Side-chain requirements of a minibinder against VasD

The target was VasD from Reinekea, a protein of the bacterial type VI secretion system, and the sequence used may represent a single domain of it. The site under study combined residues from strands, neighbouring loops and a helix.

Target sequence: MFVTGKNISRRLKFGSSLCVLLFLLGCSSPSLKVQLEAQSQLNQDVQGDSYSVLVRFYQLTDPAIFEKASKSSLFNEDESLLGVTLVGKEELMVSPGLATELNMPKVDETRYLGVVAFYRDASSKNQMAVAKVKSGKLAKTTKLDLLLNKNELFLTYQ

Starting binder, 83 residues: HSSDEEVTEEELEKARKEVEQYLREYLKQQGYSEEEIEEKIKQFNAKADEKDMQDFLKEYLKNPEAYKSPSYLAYVEANFIPQ

Computed backbone of the complex, before any changes:
Amino acid sequence: MFVTGKNISRRLKFGSSLCVLLFLLGCSSPSLKVQLEAQSQLNQDVQGDSYSVLVRFYQLTDPAIFEKASKSSLFNEDESLLGVTLVGKEELMVSPGLATELNMPKVDETRYLGVVAFYRDASSKNQMAVAKVKSGKLAKTTKLDLLLNKNELFLTYQ
Amino acid sequence: HSSDEEVTEEELEKARKEVEQYLREYLKQQGYSEEEIEEKIKQFNAKADEKDMQDFLKEYLKNPEAYKSPSYLAYVEANFIPQ
């Protein structure tokens, strides 16, 4: 008489927990990550006082209208001007010396991120910028650096 | 309505007080204390005679209704209240 088999296979009851985790992962959307750094000498007047600056971020399907726009037309008429190319919009007041990471949910149709800063002195040409965004339903997160100085902005890939 | 080049000093002062009222409401909604709001409004009003303020108020008078928008009031706070 032989005692056979202590090989009782444990039935895995992990399927429901794994399914829950997969659904949660499937519900997350890709993002745009912007590392924002503003200098302490920001948006200065002629006396050297620093001011906050209003910054807009546009998620765009095509950059052409944005790139040719005036800052005044963007401030006053951005939605009608950008029309169907505009698929997302965010706005932030940036204080002197701010250093933060912005995490924006990406709209699927987004191909470009347009950035405009509404400085007191609008004479500089480097107050608008565009970056191409990774696109597609499975696209990885796009990571950008945004630098704001006295009267200019610079948008670069990380 | 009046021409853009003939806006009187009295009209500019009235416009500035209208903007001040919108700005007070905006700052309250942003969560500033009454003491903070009064200091910010004092700084805004200290700009009353500057060319930049007068030019802004002339633009305001072209479309005052726009200044019920938080975006326009954020612009005002940014550019007329120093940090």

All structures and effects on binding described here came from computational prediction, and none was measured in the laboratory.

On the target, the strands contributed V53, L54, R56, E91 and M93, and the helix F75 and N76. The loops supplied, among others, N43, D45, D49, S50, Y51, S52, F118 and R120. The starting binder met this surface mainly through its fifth helix and C-terminal tail, with further contacts from K47 and D52. Each candidate carried one substitution and was compared with the current lead, initially the starting design.

The first candidate changed binder A to D at position 78, and a large loss of binding was predicted. A78, in the fifth helix, had rested against target S52 and M93, whereas the aspartate variant could not be placed reliably. A larger, charged group was probably hard to accommodate where a methyl group had sat.

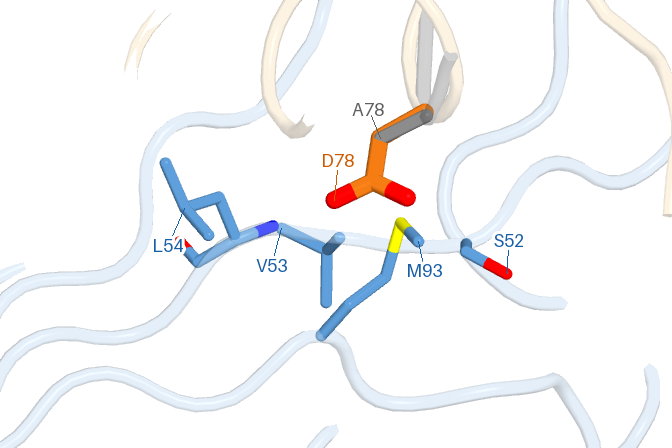
A to D at position 78, with the variant laid onto the earlier design's pose near target S52, V53, L54 and M93; the old side chain is gray, the new one orange and target residues blue. Each close-up shows one of several predicted models, with close polar atoms joined by dashes; the discussion ignores those that don't recur across predictions.

Replacing E with L at position 77, in the same helix, was computed to be strongly unfavorable. Both side chains lay against target M93. Leucine would ordinarily suit a methionine neighbour, and the contacts did not explain the loss.

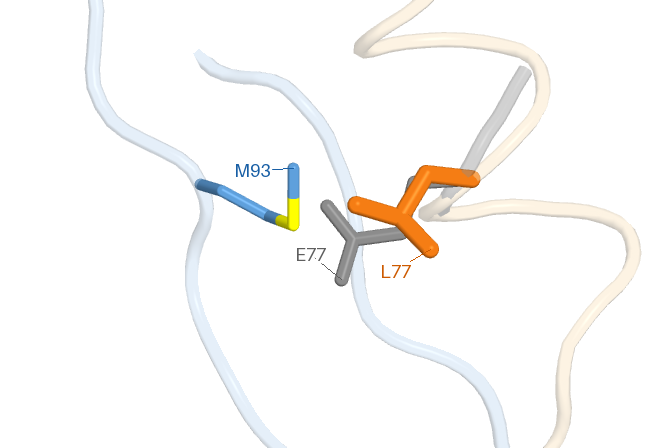
E to L at position 77, beside target M93.

With D to K at position 49, predicted affinity was higher, and this candidate became the current lead. Neither residue at this binder loop position touched the target consistently, although binder A74 gained a contact with target L54. The charge reversal may have suited the nearby acidic target loop carrying D45 and D49, but no direct pairing supported that inference.

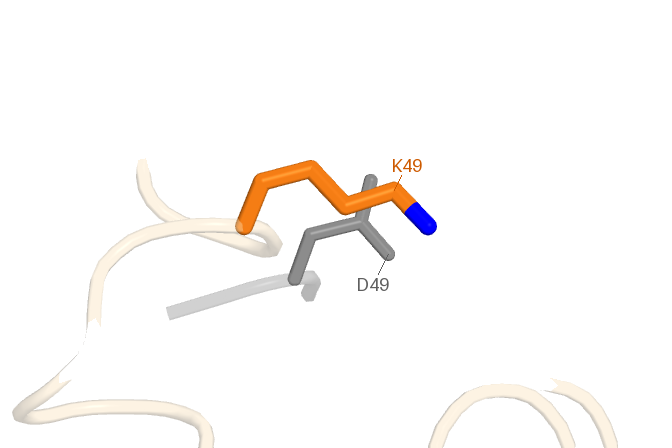
D to K at position 49, with no target residue close enough to be drawn.

The substitution of Y to M at position 72 made the modelled interaction much weaker. In the fifth helix, the tyrosine had lain against target F75 and N76 and formed a hydrogen bond with N76. Methionine kept only the F75 contact. Elsewhere, binder A74 and A78 lost contact with target L54 and V53, respectively, and binder N79 lost its hydrogen bond to the target F118 backbone. A flexible chain lacking both ring and hydroxyl apparently held the helix less well.

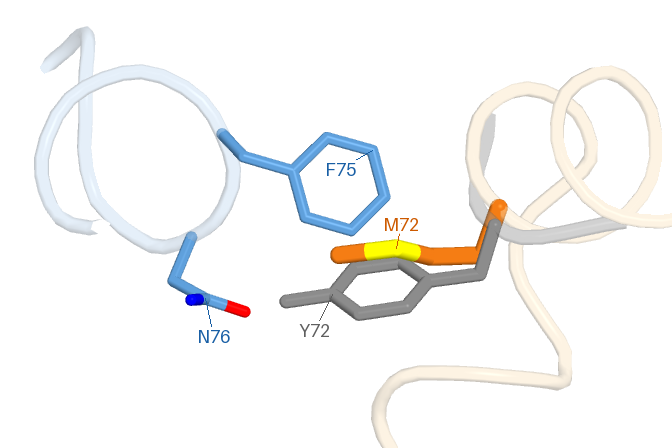
Y to M at position 72, with target F75 and N76.

Changing F to E at position 80, also in the fifth helix, was predicted to diminish binding. The phenylalanine had only grazed target Y51 and R120, while the glutamate formed a salt bridge with R120. However, R120 lost its close packing with binder D52 and the hydrogen bond between its backbone and binder N79. The new ion pair seemed not to repay the disturbance around it.

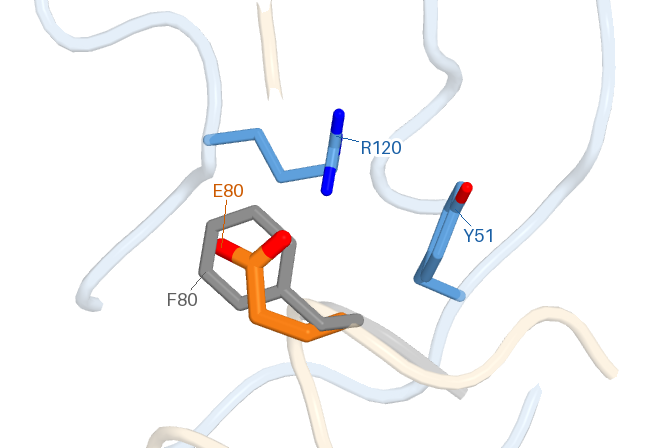
F to E at position 80, with target Y51 and R120.

P to S at position 82, in the binder's tail, brought a large predicted loss. The proline had sat against target Y51, and with serine no dependable binding arrangement emerged. Proline both restrains the backbone and offers a nonpolar face to aromatic rings, and either property could have mattered.

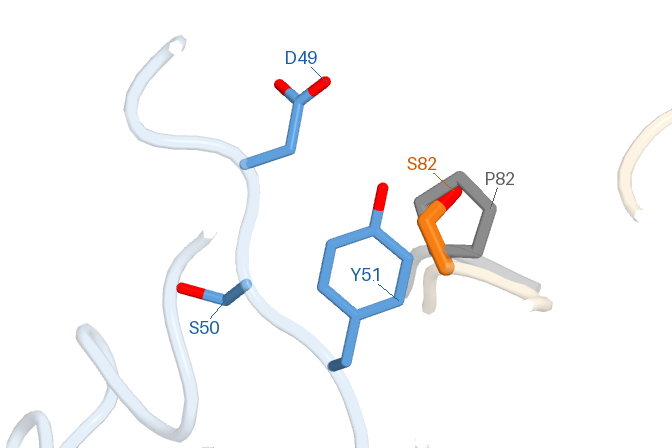
P to S at position 82, near target D49, S50 and Y51.

Predicted affinity was also far lower for K to Y at position 47. In the current lead, this second-helix lysine formed salt bridges with target D45 and D49. Tyrosine could not supply that positive charge, which plausibly explained why the position of the binder became uncertain.

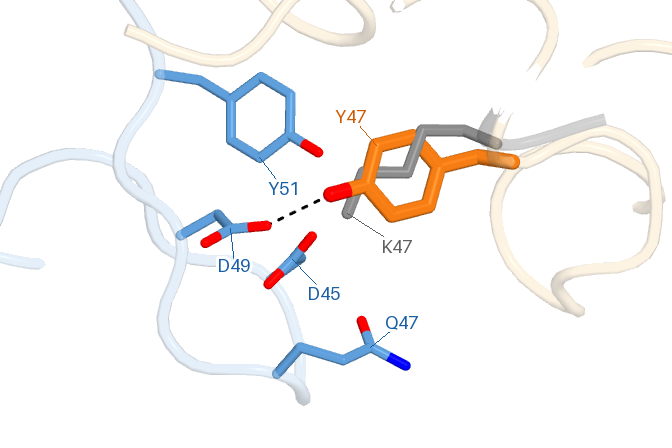
K to Y at position 47, with target D45, Q47, D49 and Y51.

A to D at position 78 was then tried in the lead carrying K49, and was again computed to be strongly unfavorable. Here the alanine touched target V53 as well as S52 and M93, and the aspartate once more left the complex without a reliable model. The intolerance thus held in both backgrounds.

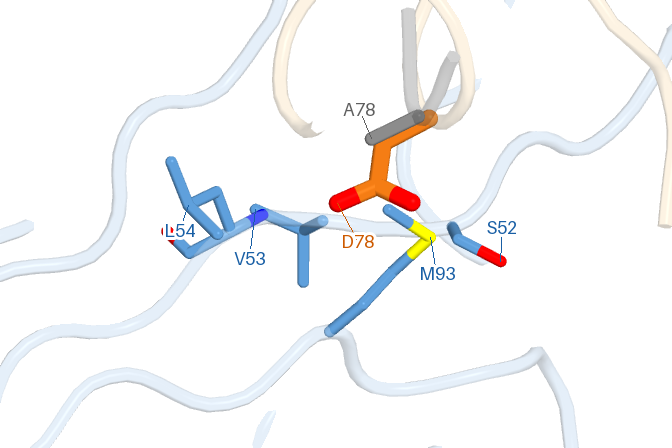
A to D at position 78, laid onto the earlier design's pose near target S52, V53, L54 and M93.

For Y to F at position 72, the modelled interaction became weaker. The ring still lay against target F75 and N76, but the hydrogen bond to N76 went with the hydroxyl. Binder S71 gained a hydrogen bond to target R56, and binder A74 parted from target L54. Since this loss was smaller than that with methionine, both the ring and the hydroxyl appeared to contribute.

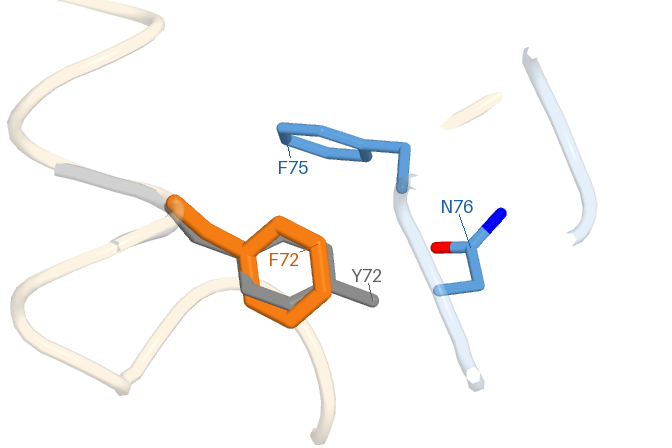
Y to F at position 72, with target F75 and N76.

M to F at position 53 gave a predicted gain and was carried forward alongside K49. Neither side chain at this third-helix position made a persistent contact with the target, and the neighbouring binder D52 ceased to lie closely against target R120. The interface did not account for the gain, which may have arisen from packing within the binder.

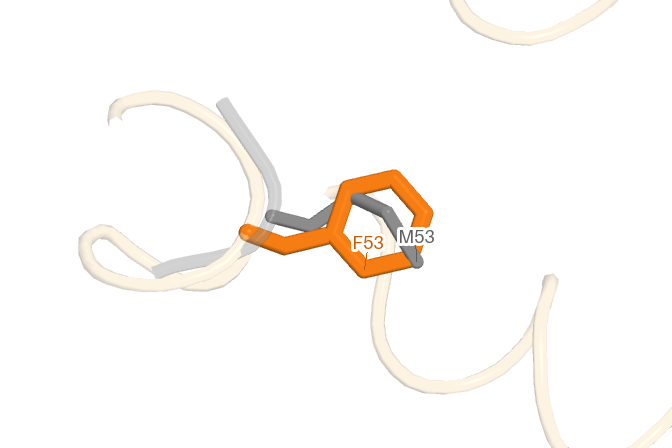
M to F at position 53, with no target residue near enough to be drawn.

Next, D to F at position 52 was predicted to boost binding, and it joined K49 and F53 in the current lead. The aspartate had formed a salt bridge with target R120. Phenylalanine instead lay against that arginine, while binder E50 took up a salt bridge with it. An aromatic face can interact well with a guanidinium group, so R120 may have benefited from having both a ring and a charged partner. The gain came despite the loss of the contact between binder A74 and target L54, and of hydrogen bonds from binder A78 and N79 to the backbone of target S52 and R120, respectively.

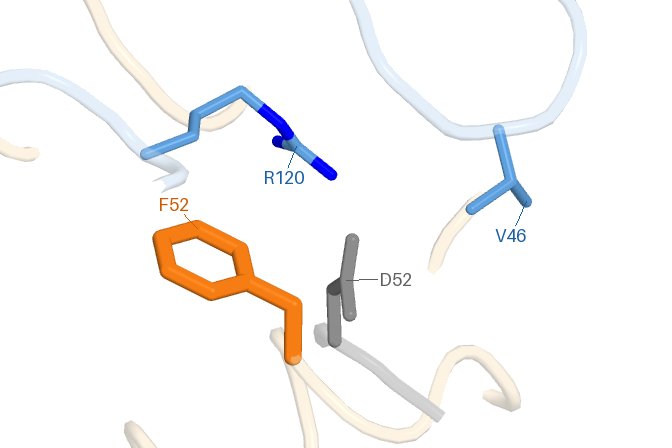
D to F at position 52, with target V46 and R120.

When F was changed to M at position 52, predicted affinity was lower, and the phenylalanine was retained. Methionine also rested against target R120, so the difference probably lay in the nature of the contact, with a flat aromatic ring suiting the arginine better than a flexible nonpolar chain.

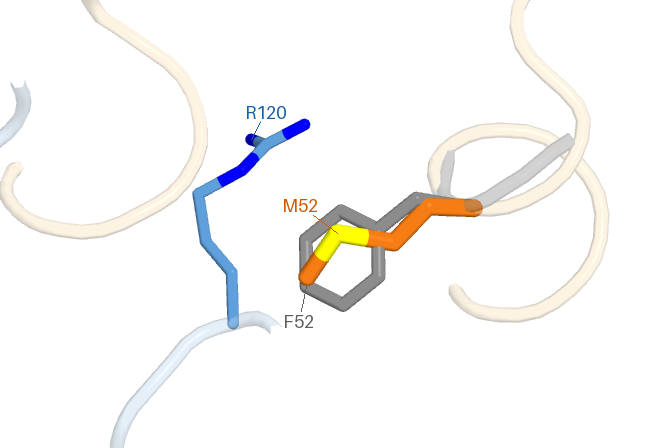
F to M at position 52, beside target R120.

A large predicted loss followed from A to E at position 78. The glutamate formed a hydrogen bond with target S52 and stayed against S52 and M93, but lacked the alanine's contact with V53. Binder Y75 gained contacts with target L54 and M93, and binder P82 with target D49. Meanwhile, binder S71 lost its hydrogen bonds to target R56 and E91, and binder Y72 left target F75. The longer side chain seemed to have displaced the helix, consistent with the poor tolerance of aspartate here.

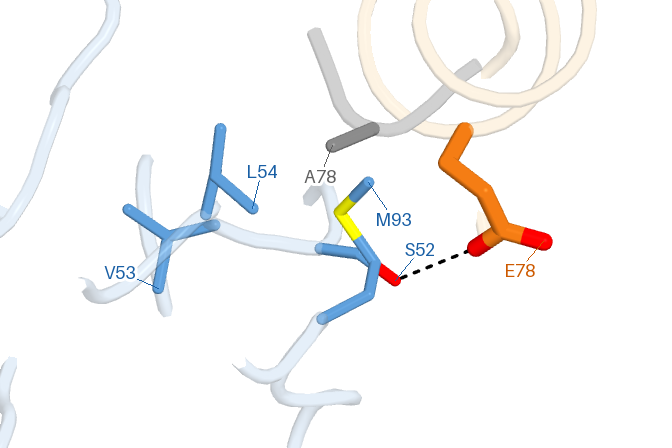
A to E at position 78, with target S52, V53, L54 and M93.

P to L at position 82 was predicted to diminish binding sharply. Leucine kept the contact with target Y51 and reached target D49, and binder A78 regained a backbone hydrogen bond with target S52. Yet binder Q83 lost both its backbone hydrogen bond with target S50 and its contact with Y51, while binder N79 lost its bond to the target F118 backbone. Together with the serine result, this suggested that proline shaped the tail in a way that nonpolar contact alone could not replace.

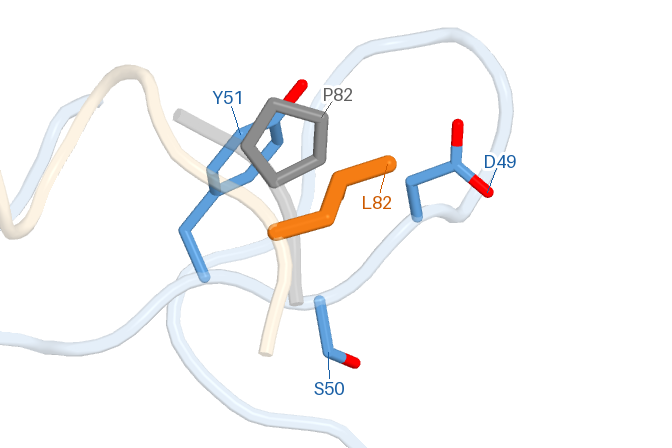
P to L at position 82, near target D49, S50 and Y51.

E to A at position 77 left predicted binding essentially unchanged, and the lead kept its glutamate. Alanine made only marginal contact with target M93, so the glutamate's contact there appeared dispensable. The earlier loss with leucine therefore more likely reflected something leucine introduced, perhaps its branched bulk, than the removal of the charge.

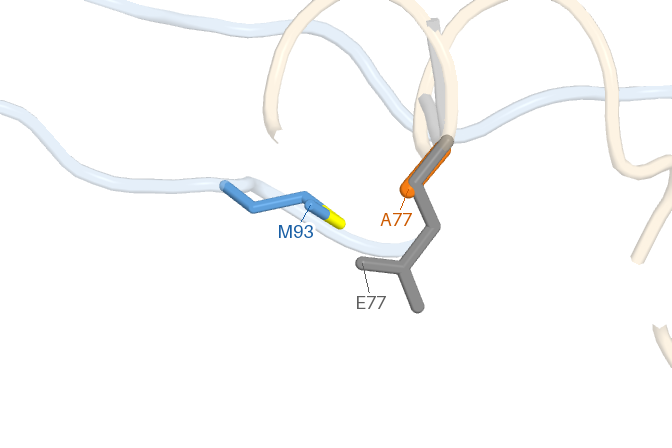
E to A at position 77, beside target M93.

The best design overall combined D to K at position 49, D to F at position 52 and M to F at position 53. Its predicted binding was far stronger than that of the starting design, and its interface was modelled with confidence.

Final binder: HSSDEEVTEEELEKARKEVEQYLREYLKQQGYSEEEIEEKIKQFNAKAKEKFFQDFLKEYLKNPEAYKSPSYLAYVEANFIPQ

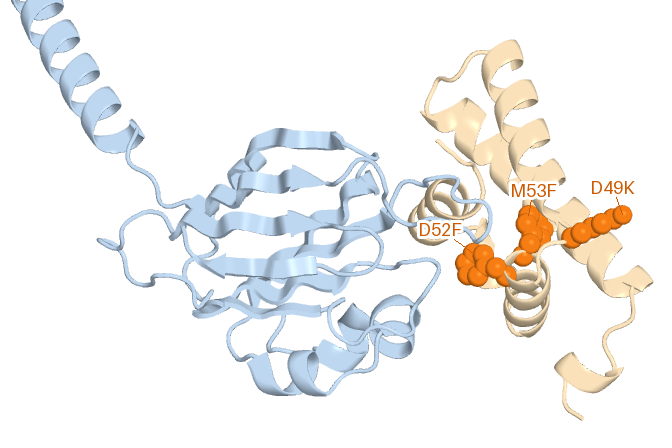
The final complex, with the target in pale blue, the binder in pale orange and side chains that differ from the start shown as orange spheres.

Taken together, the predictions favored a binder with tyrosine at position 72 against target F75 and N76, a small alanine at 78 against target S52, V53 and M93, and proline at 82 against target Y51. They also favored lysine at 47 facing target D45 and D49, and an aromatic ring at 52 beside target R120. Lysine at 49 and phenylalanine at 53 were preferred without steady contact. Binder S71, Y75, N79 and Q83 also formed part of the interface, but were never varied. The computed results argued against acidic residues at 78 or 80, leucine at 77, and the replacements tried for K47, Y72 and P82, and showed that a new contact was a poor trade when it unsettled those around it.